# Changing a minibinder against a SnoaL-like protein

The target is a SnoaL-like domain-containing protein from Cytophagales.

Target sequence: MTTFLTGCTFVVLNPIKKFKSTKTMKTAKEIVMNYMQEVWVNRRVDAIDRYISPQTFIQHNPNLDNGREALKQFLPYLFGTIMPQGSWEVKRVIAENDLVVVHSLAVAASGHRGTAVVDIFRVDDNQIVEHWDLSHEVPDTTRSGNPIV

Starting binder: SKADLSDPLFRLAAQLMIDAFNLITSAPDPADVREAEELVRRVKAAEDEPTLQALRRELRRLARQVKRHQREARARQ

Structure prediction before any mutation:
């Protein structure tokens, strides 16, 4: 009698009801990885609207204003005017809670060594809402021989 | 021509094009916008450091001109 109450009864119904939510959940890491692939790797600027919040996009890059419309205005210029033959390659992605860090190699022209870029995104309600970045040019050599990307 | 620039010179050219873009999108005077757009074309065509440095000086002068026009436009508000 008492043994049945400790093990079996409490597990069955309540966990199942919690898992029947109709809202589709994606991780912050998933959202940012898909954003980087579509917009930066594949140069699909129109995909910004699927990933960045229309209400809130706090920008910390010194060359850009707040809001996804400022980014949508800049990216065709970056991809078409500044680096028409360039490429963007994601190297590492690390996430903790609502923050995602992306380590990338951006090459502006064929034959150039490129720039190591670290982007940090904050995700809220499945939308990107904040962005920081830092960059470092890729050197000819490193003391260890290991690349910075 | 851009592919022929060294990595540091290409970085300079890219930064000048970014600075010009910020003027193009913020300048209240259409003549300033046209001037910034012409500077972009000249940066894209530049093949050596002295040319890029001269364009950098021109862009800095235009940036000061845009700031003056922004102040004048606000004063009319």
């Amino acid at each position: 009698m008492t043994t049945f109450l400790t093990g079996c009864t409490f597990v069955v119904l309540n966990p199942i009801k919690k898992f029947k939510s109709t809202k589709t959940m994606k991780t912050a890491k998933e959202i940012v990885m898909n954003y980087m692939q579509e917009v930066w790797v594949n140069r699909r600027v129109d995909a910004i609207d699927r990933y960045i919040s229309p209400q809130t996009f706090i920008q910390h890059n010194p060359n850009l204003d707040n809001g996804r419309e400022a980014l949508k205005q800049f990216l065709p210029y970056l991809f078409g005017t500044i680096m028409p033959q360039g490429s963007w390659e994601v190297k590492r992605v690390i996430a903790e809670n609502d923050l995602v860090v992306v380590h990338s190699l951006a090459v502006a022209a064929s034959g150039h060594r490129g720039t190591a870029v670290v982007d940090i995104f904050r995700v809220d309600d499945n939308q990107i809402v904040e962005h920081w970045d830092l960059s470092h040019e890729v050197p000819d050599t490193t003391r260890s021989g290991n690349p910075i990307v | 021509s851009k592919a022929d620039l060294s990595d540091p010179l290409f970085r300079l050219a890219a930064q000048l094009m970014i600075d010009a873009f910020n003027l193009i999108t913020s300048a209240p005077d259409p003549a300033d916008v046209r001037e910034a757009e012409e500077l972009v074309r000249r940066v894209k065509a530049a093949e050596d450091e002295p040319t890029l440095q001269a364009l950098r000086r021109e862009l800095r002068r235009l940036a000061r001109q845009v700031k003056r026009h922004q102040r004048e436009a606000r004063a009319r508000q």

All structures and binding effects here are computed predictions, not measurements.

## Step 1: F21Y/V40E

The binder's F21, on helix 1, rests against the target's Q73, F74 and Y77, while V40, on helix 2, grazes target Y77 and T81. The sequence containing F21Y/V40E is predicted to bind more tightly and becomes the parent sequence.

Y21 keeps the ring contacts and hydrogen-bonds to the target backbone at Q73 and F74, while E40 hydrogen-bonds to target Y77. Adding polar anchors without sacrificing packing probably helps. Elsewhere, binder A3 gains a hydrogen bond to target H112, and binder Q15 and N22 to target N63.

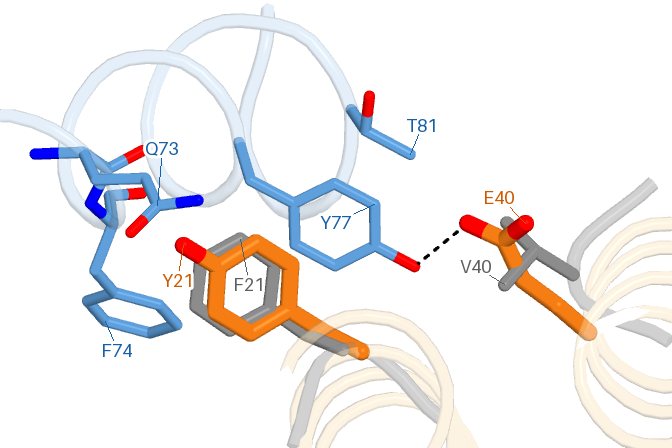
F21Y/V40E near target Q73, F74, Y77 and T81, with old side chains gray, new ones orange and target residues blue. Throughout, dashed lines are the polar contacts of just the one model drawn; the text goes by what most predictions agree on, which may be fewer bonds.

## Step 2: R11V/Y21F/E40R/K44E

Binder R11, on helix 1, forms a salt bridge with target E137 and hydrogen-bonds to the target's G114 backbone. Y21 and E40 hold their new bonds, and K44 brushes target T81. The predicted effect of these changes is a large reduction in binding, so the parent sequence stays.

V11, F21 and R40 still touch the target but lose their polar bonds, suggesting that contact alone is insufficient.

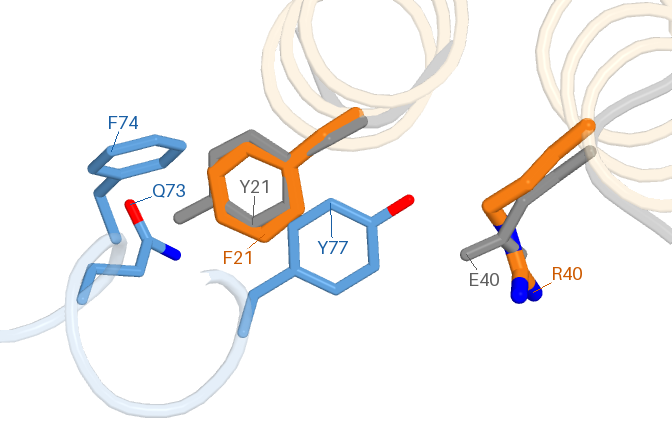
Y21F/E40R beside target Q73, F74 and Y77.

## Step 3: A3H/D7W/R11S/M17F

Binder A3, in the N-terminal loop, and D7, on helix 1, contact target H112. R11 pairs with target E137, and M17 lies against target Y77 and I82. If the binder takes on these changes, its engagement will likely be severely impaired.

No reliable binding arrangement emerges. Bulky rings may crowd the interface, but no single change can be blamed.

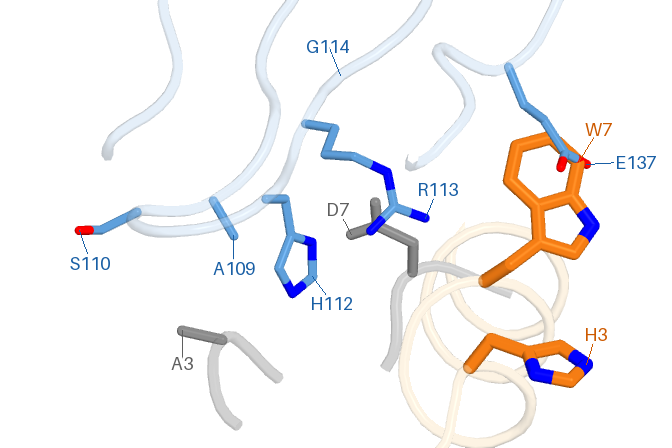
D7W/A3H overlaid on the parent pose, near target A109, H112, R113 and E137.

## Step 4: F10T/Q15A/Y21S/K44R

On helix 1, binder F10 meets target A108, A109 and H112, Q15 bonds to target N63, and Y21 covers target Q73, F74 and Y77. K44 skims target T81. What these changes produce, in the prediction, is much weaker binding.

The binder's placement becomes uncertain. Serine and threonine offer hydroxyls, but probably cannot replace the broad surfaces of aromatic rings.

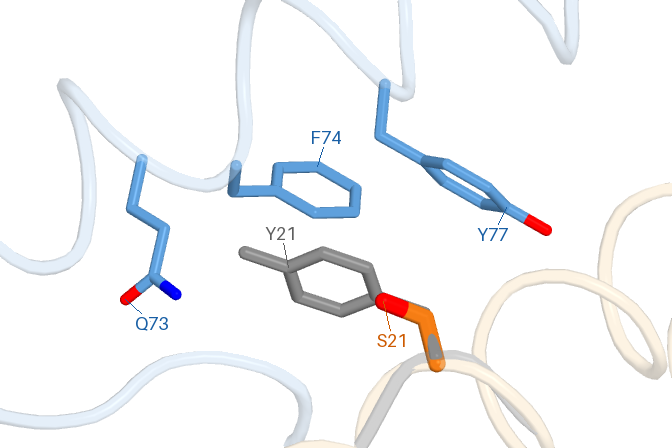
Y21S overlaid on the parent pose, beside target Q73, F74 and Y77.

## Step 5: A3Q/I18T

Binder A3 bonds to target H112 through its backbone, and I18, on helix 1, nestles among target N63, F74 and I82. The sequence containing A3Q/I18T is predicted to bind far more loosely.

No dependable pose is found. Threonine is smaller and more polar than isoleucine, plausibly a poor match for this largely hydrophobic patch, though A3Q may contribute.

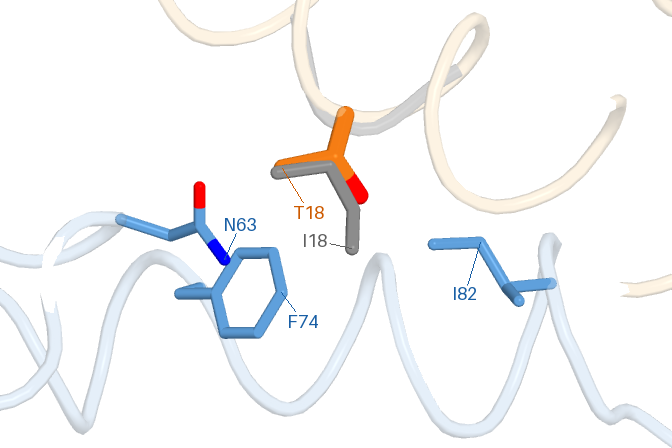
I18T overlaid on the parent pose, among target N63, F74 and I82.

## Step 6: S6N/D7Y

Binder S6, in the loop, grazes target H112, while D7 touches that histidine and bonds to the target's R113 backbone. Judged against the parent sequence, the computed effect is a reduction in binding.

N6 makes no lasting contact. Y7 reaches target G114, T115 and E137, but the R113 bond disappears, as does binder L5's backbone bond to target H112. The new contacts may not repay those losses.

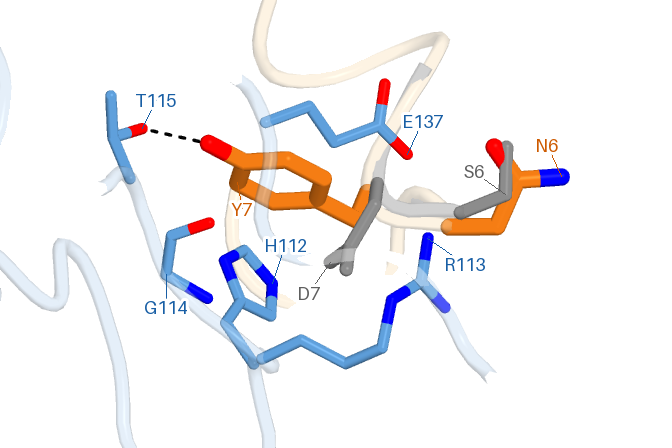
D7Y/S6N near target H112, R113, G114, T115 and E137.

## Step 7: F10T/R11Y/Q15Y/M17L

Along helix 1, binder F10 touches target A108, A109 and H112, R11 pairs with target E137, Q15 bonds to target N63, and M17 meets target Y77 and I82. With these changes, engagement will likely be impaired.

L17 preserves methionine's contacts. However, T10 keeps only target H112, Y11 cannot form the salt bridge, and Y15 switches to target S135. Binder N22 also releases target N63, so several losses may add up.

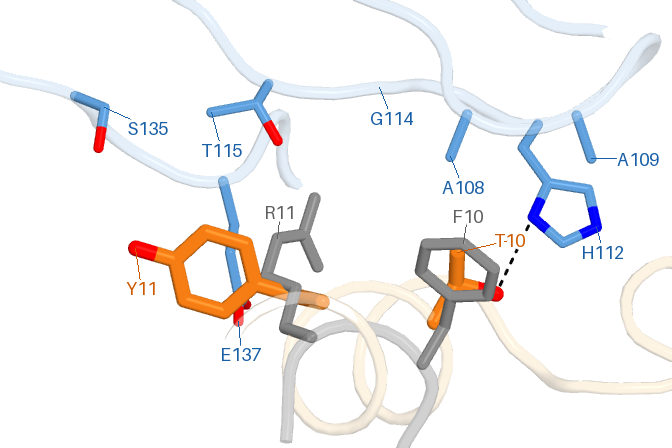
R11Y/F10T near target A108, A109, H112, T115 and E137.

## Step 8: A3E/Q15E

Binder A3 hydrogen-bonds to target H112, and Q15 to target N63. What A3E/Q15E is expected to produce is weaker binding.

E3 retains the backbone bond and adds contact with target A109. E15 disengages, and binder N22 loses its bond to target N63, making the loss of that anchor a plausible cause.

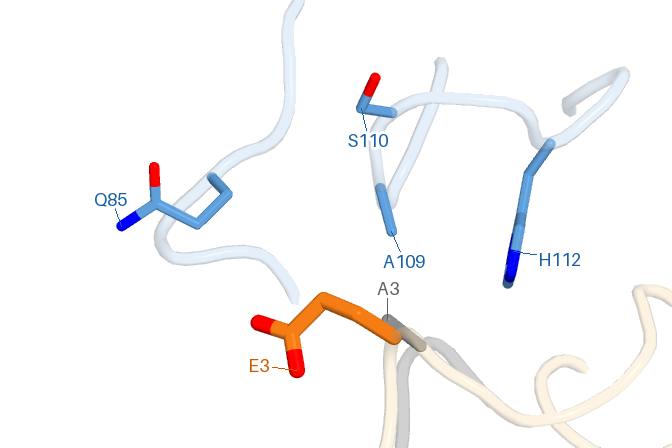
A3E near target Q85, A109, S110 and H112.

## Step 9: I18V/K44T

Binder I18 sits among target N63, F74 and I82, whereas K44 only brushes target T81. The sequence containing I18V/K44T is predicted to bind much more loosely.

The model cannot place it with confidence. Valine is hydrophobic but one carbon smaller, so position 18 may demand size as well as nonpolar character. K44T prevents a clean test.

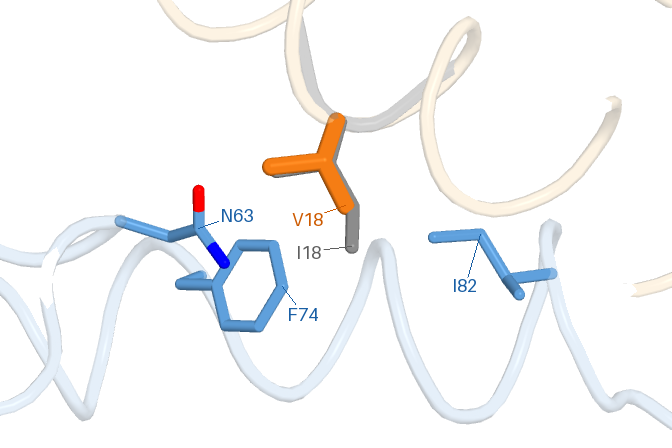
I18V overlaid on the parent pose, among target N63, F74 and I82.

## Step 10: K2Y/L5E

In the binder's loop, K2 skims target H112 and L5 bonds to it through the backbone. The modelled effect of K2Y/L5E is a steep reduction in binding.

No convincing complex results. Glutamate could make the same backbone bond, so the contacts do not explain this outcome.

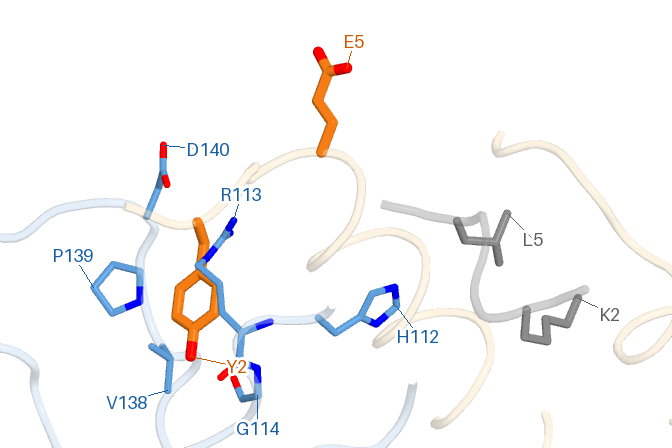
K2Y/L5E overlaid on the parent pose, near target H112, R113, G114 and D140.

## Step 11: F10L/Q15R/Y21L/N22Q

Binder F10 and Y21 press their rings against the target near H112 and Y77, respectively, while Q15 and N22 bond to target N63. If the binder takes on these changes, its engagement will likely be greatly impaired.

Its position is left unresolved. Leucine lacks a flat aromatic face and tyrosine's hydroxyl, and the longer polar side chains may fit poorly around target N63.

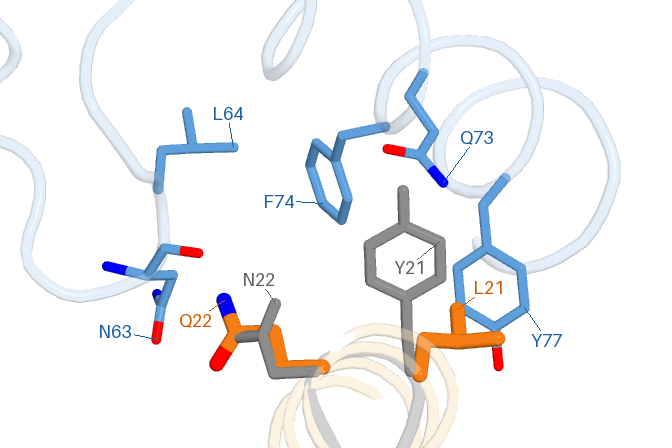
Y21L/N22Q overlaid on the parent pose, near target N63, Q73, F74 and Y77.

## Step 12: S6T/I18A/E40Q/K44E

Binder I18 contacts target N63, F74 and I82, and E40 bonds to target Y77. S6 and K44 lightly touch target H112 and T81, respectively. These changes produce much weaker predicted binding.

Again there is no trustworthy pose. Every smaller residue tried at position 18 shares this outcome, pointing to lost hydrophobic packing, although none is tested alone.

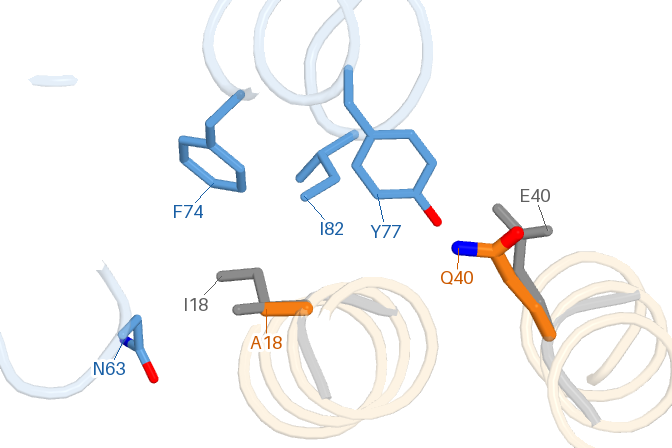
I18A/E40Q overlaid on the parent pose, near target N63, F74, Y77 and I82.

## Step 13: R11E/K44E

Binder R11 engages target E137 and G114, and K44 grazes target T81. The sequence containing these charge reversals is predicted to bind far more loosely.

E11 hydrogen-bonds to target T115 instead, while E44 still grazes target T81. Repulsion between binder E11 and target E137 is a reasonable suspect.

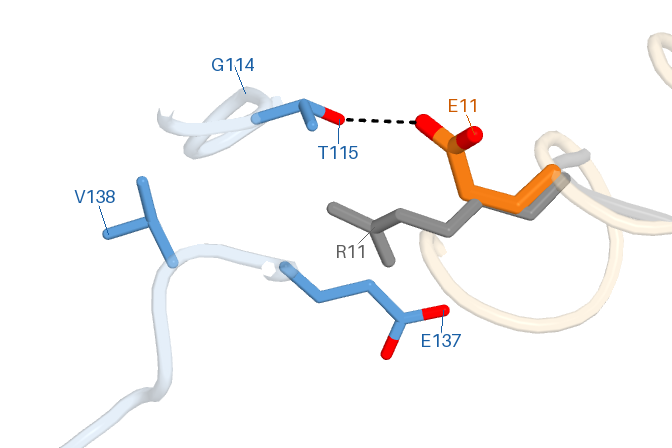
R11E near target G114, T115, E137 and V138.

## Step 14: K2D/R11M/Q15R/K44R

Binder R11 and Q15 bond to target E137 and N63, respectively, while K2 skims target H112 and K44 skims target T81. The computed effect on binding is a large reduction.

M11 touches target E137 without a polar bond, D2 and R15 make no stable contact, and R44 stays peripheral. Binder A3 also loses its bond to target H112. Losing several anchors together probably matters.

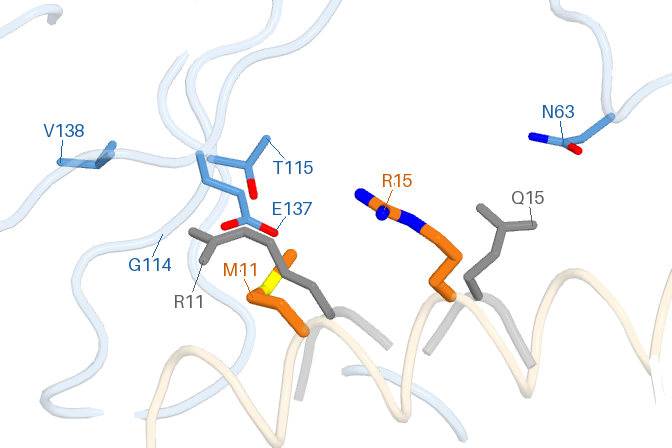
R11M/Q15R near target N63, G114, T115 and E137.

## Step 15: L5R/D7W/R11G/T25N

Binder L5 and D7 hold target H112, R11 pairs with target E137, and T25, on helix 1, brushes target Q73. With these changes, engagement will likely be impaired.

W7 hydrogen-bonds to target E137, and N25 to target Q73. Yet binder positions 3, 5 and 7 lose their hold on target H112, which may outweigh the gains. G11 contributes no steady contact and could also loosen the helix.

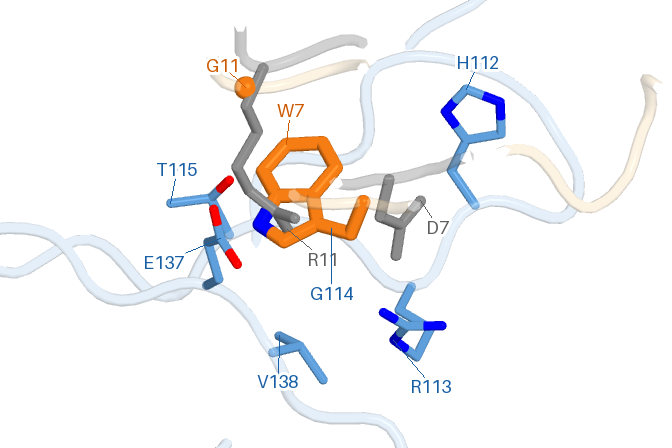
D7W/R11G near target H112, R113, G114 and E137.

## Step 16: L5F/P8A/R11S/A13F

Binder L5 bonds to target H112 and R11 to target E137 and G114, while P8 and A13, on helix 1, have no regular target partners. What these changes produce is tighter predicted binding, and this becomes the parent sequence.

F5 keeps the backbone bond, and S11 hydrogen-bonds to target E137, so the salt bridge is dispensable here. A8 and F13 graze target E137 and I82, respectively. Binder D7 gains packing against target R113, and F10 against target I82. Helix 1 may sit more snugly, but the credit is shared: R11S also appears in the discarded step 3.

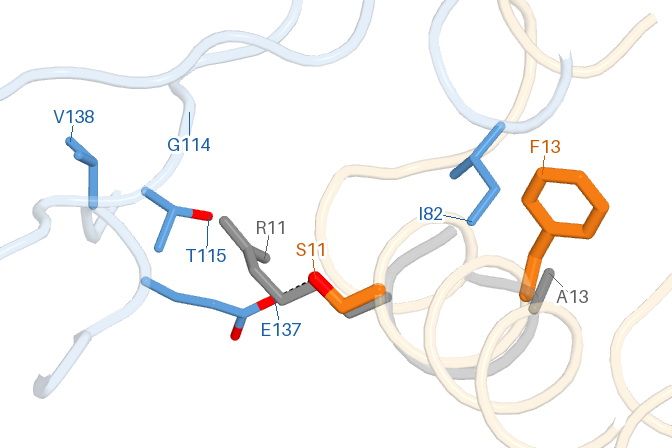
R11S/A13F near target I82, G114, T115 and E137.

## Step 17: M17I/N22Y

Binder M17 lies against target Y77 and I82, with a backbone bond to Y77, and N22 bonds to the target's N63 backbone. The sequence containing M17I/N22Y is predicted to bind much more loosely and is dropped.

I17 and Y22 touch the target but lose those bonds, and binder I18 and Y21 lose interactions with target F74. The branched isoleucine or bulky tyrosine may displace the helix.

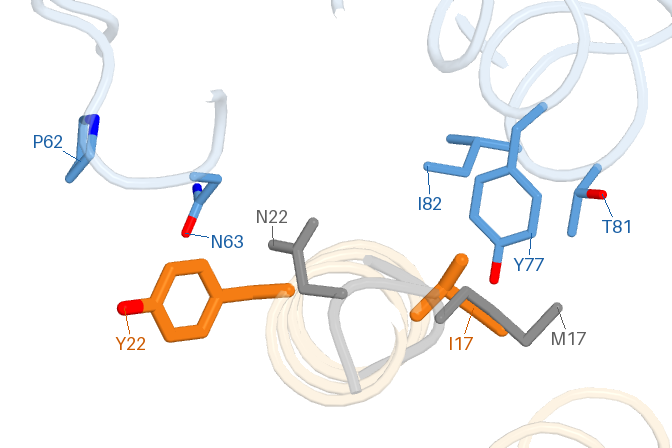
M17I/N22Y near target P62, N63, Y77, T81 and I82.

## What this target wants from a binder

The best design comes from step 16 and carries L5F/P8A/R11S/A13F/F21Y/V40E. It has a confidently modelled interface and is predicted to bind far better than the starting binder.

Final binder: SKADFSDALFSLFAQLMIDAYNLITSAPDPADVREAEELERRVKAAEDEPTLQALRRELRRLARQVKRHQREARARQ

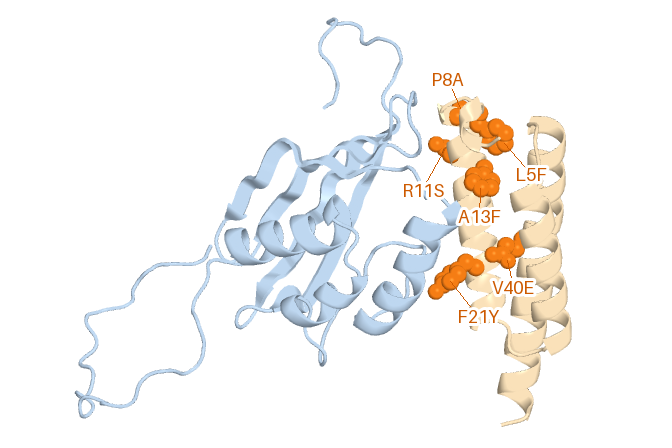
The whole final complex, with the target pale blue, the binder pale orange and side chains differing from the start as orange spheres.

The predictions favor a hydrophobic face on binder helix 1: aromatic F10 against target I82, A108 and H112, flexible M17 against target Y77 and I82, and full-sized I18 against target F74 and I82.

Around it, they favor well-placed hydrogen bonds. Binder Y21 combines ring packing with a bond to the target's F74 backbone, N22 reaches the target's N63 backbone, and E40 bonds to target Y77. The binder backbone at positions 3 and 5 holds target H112, D7 bonds to the target's R113 and G114 backbone, and position 11 suits a donor to target E137, such as serine or arginine.

With the caveat that every change is tested in combination, the predictions argue against shrinking binder position 18, removing the rings at 10 or 21, placing a negative charge at 11, or trading the bonds to target H112 and N63 for new contacts elsewhere.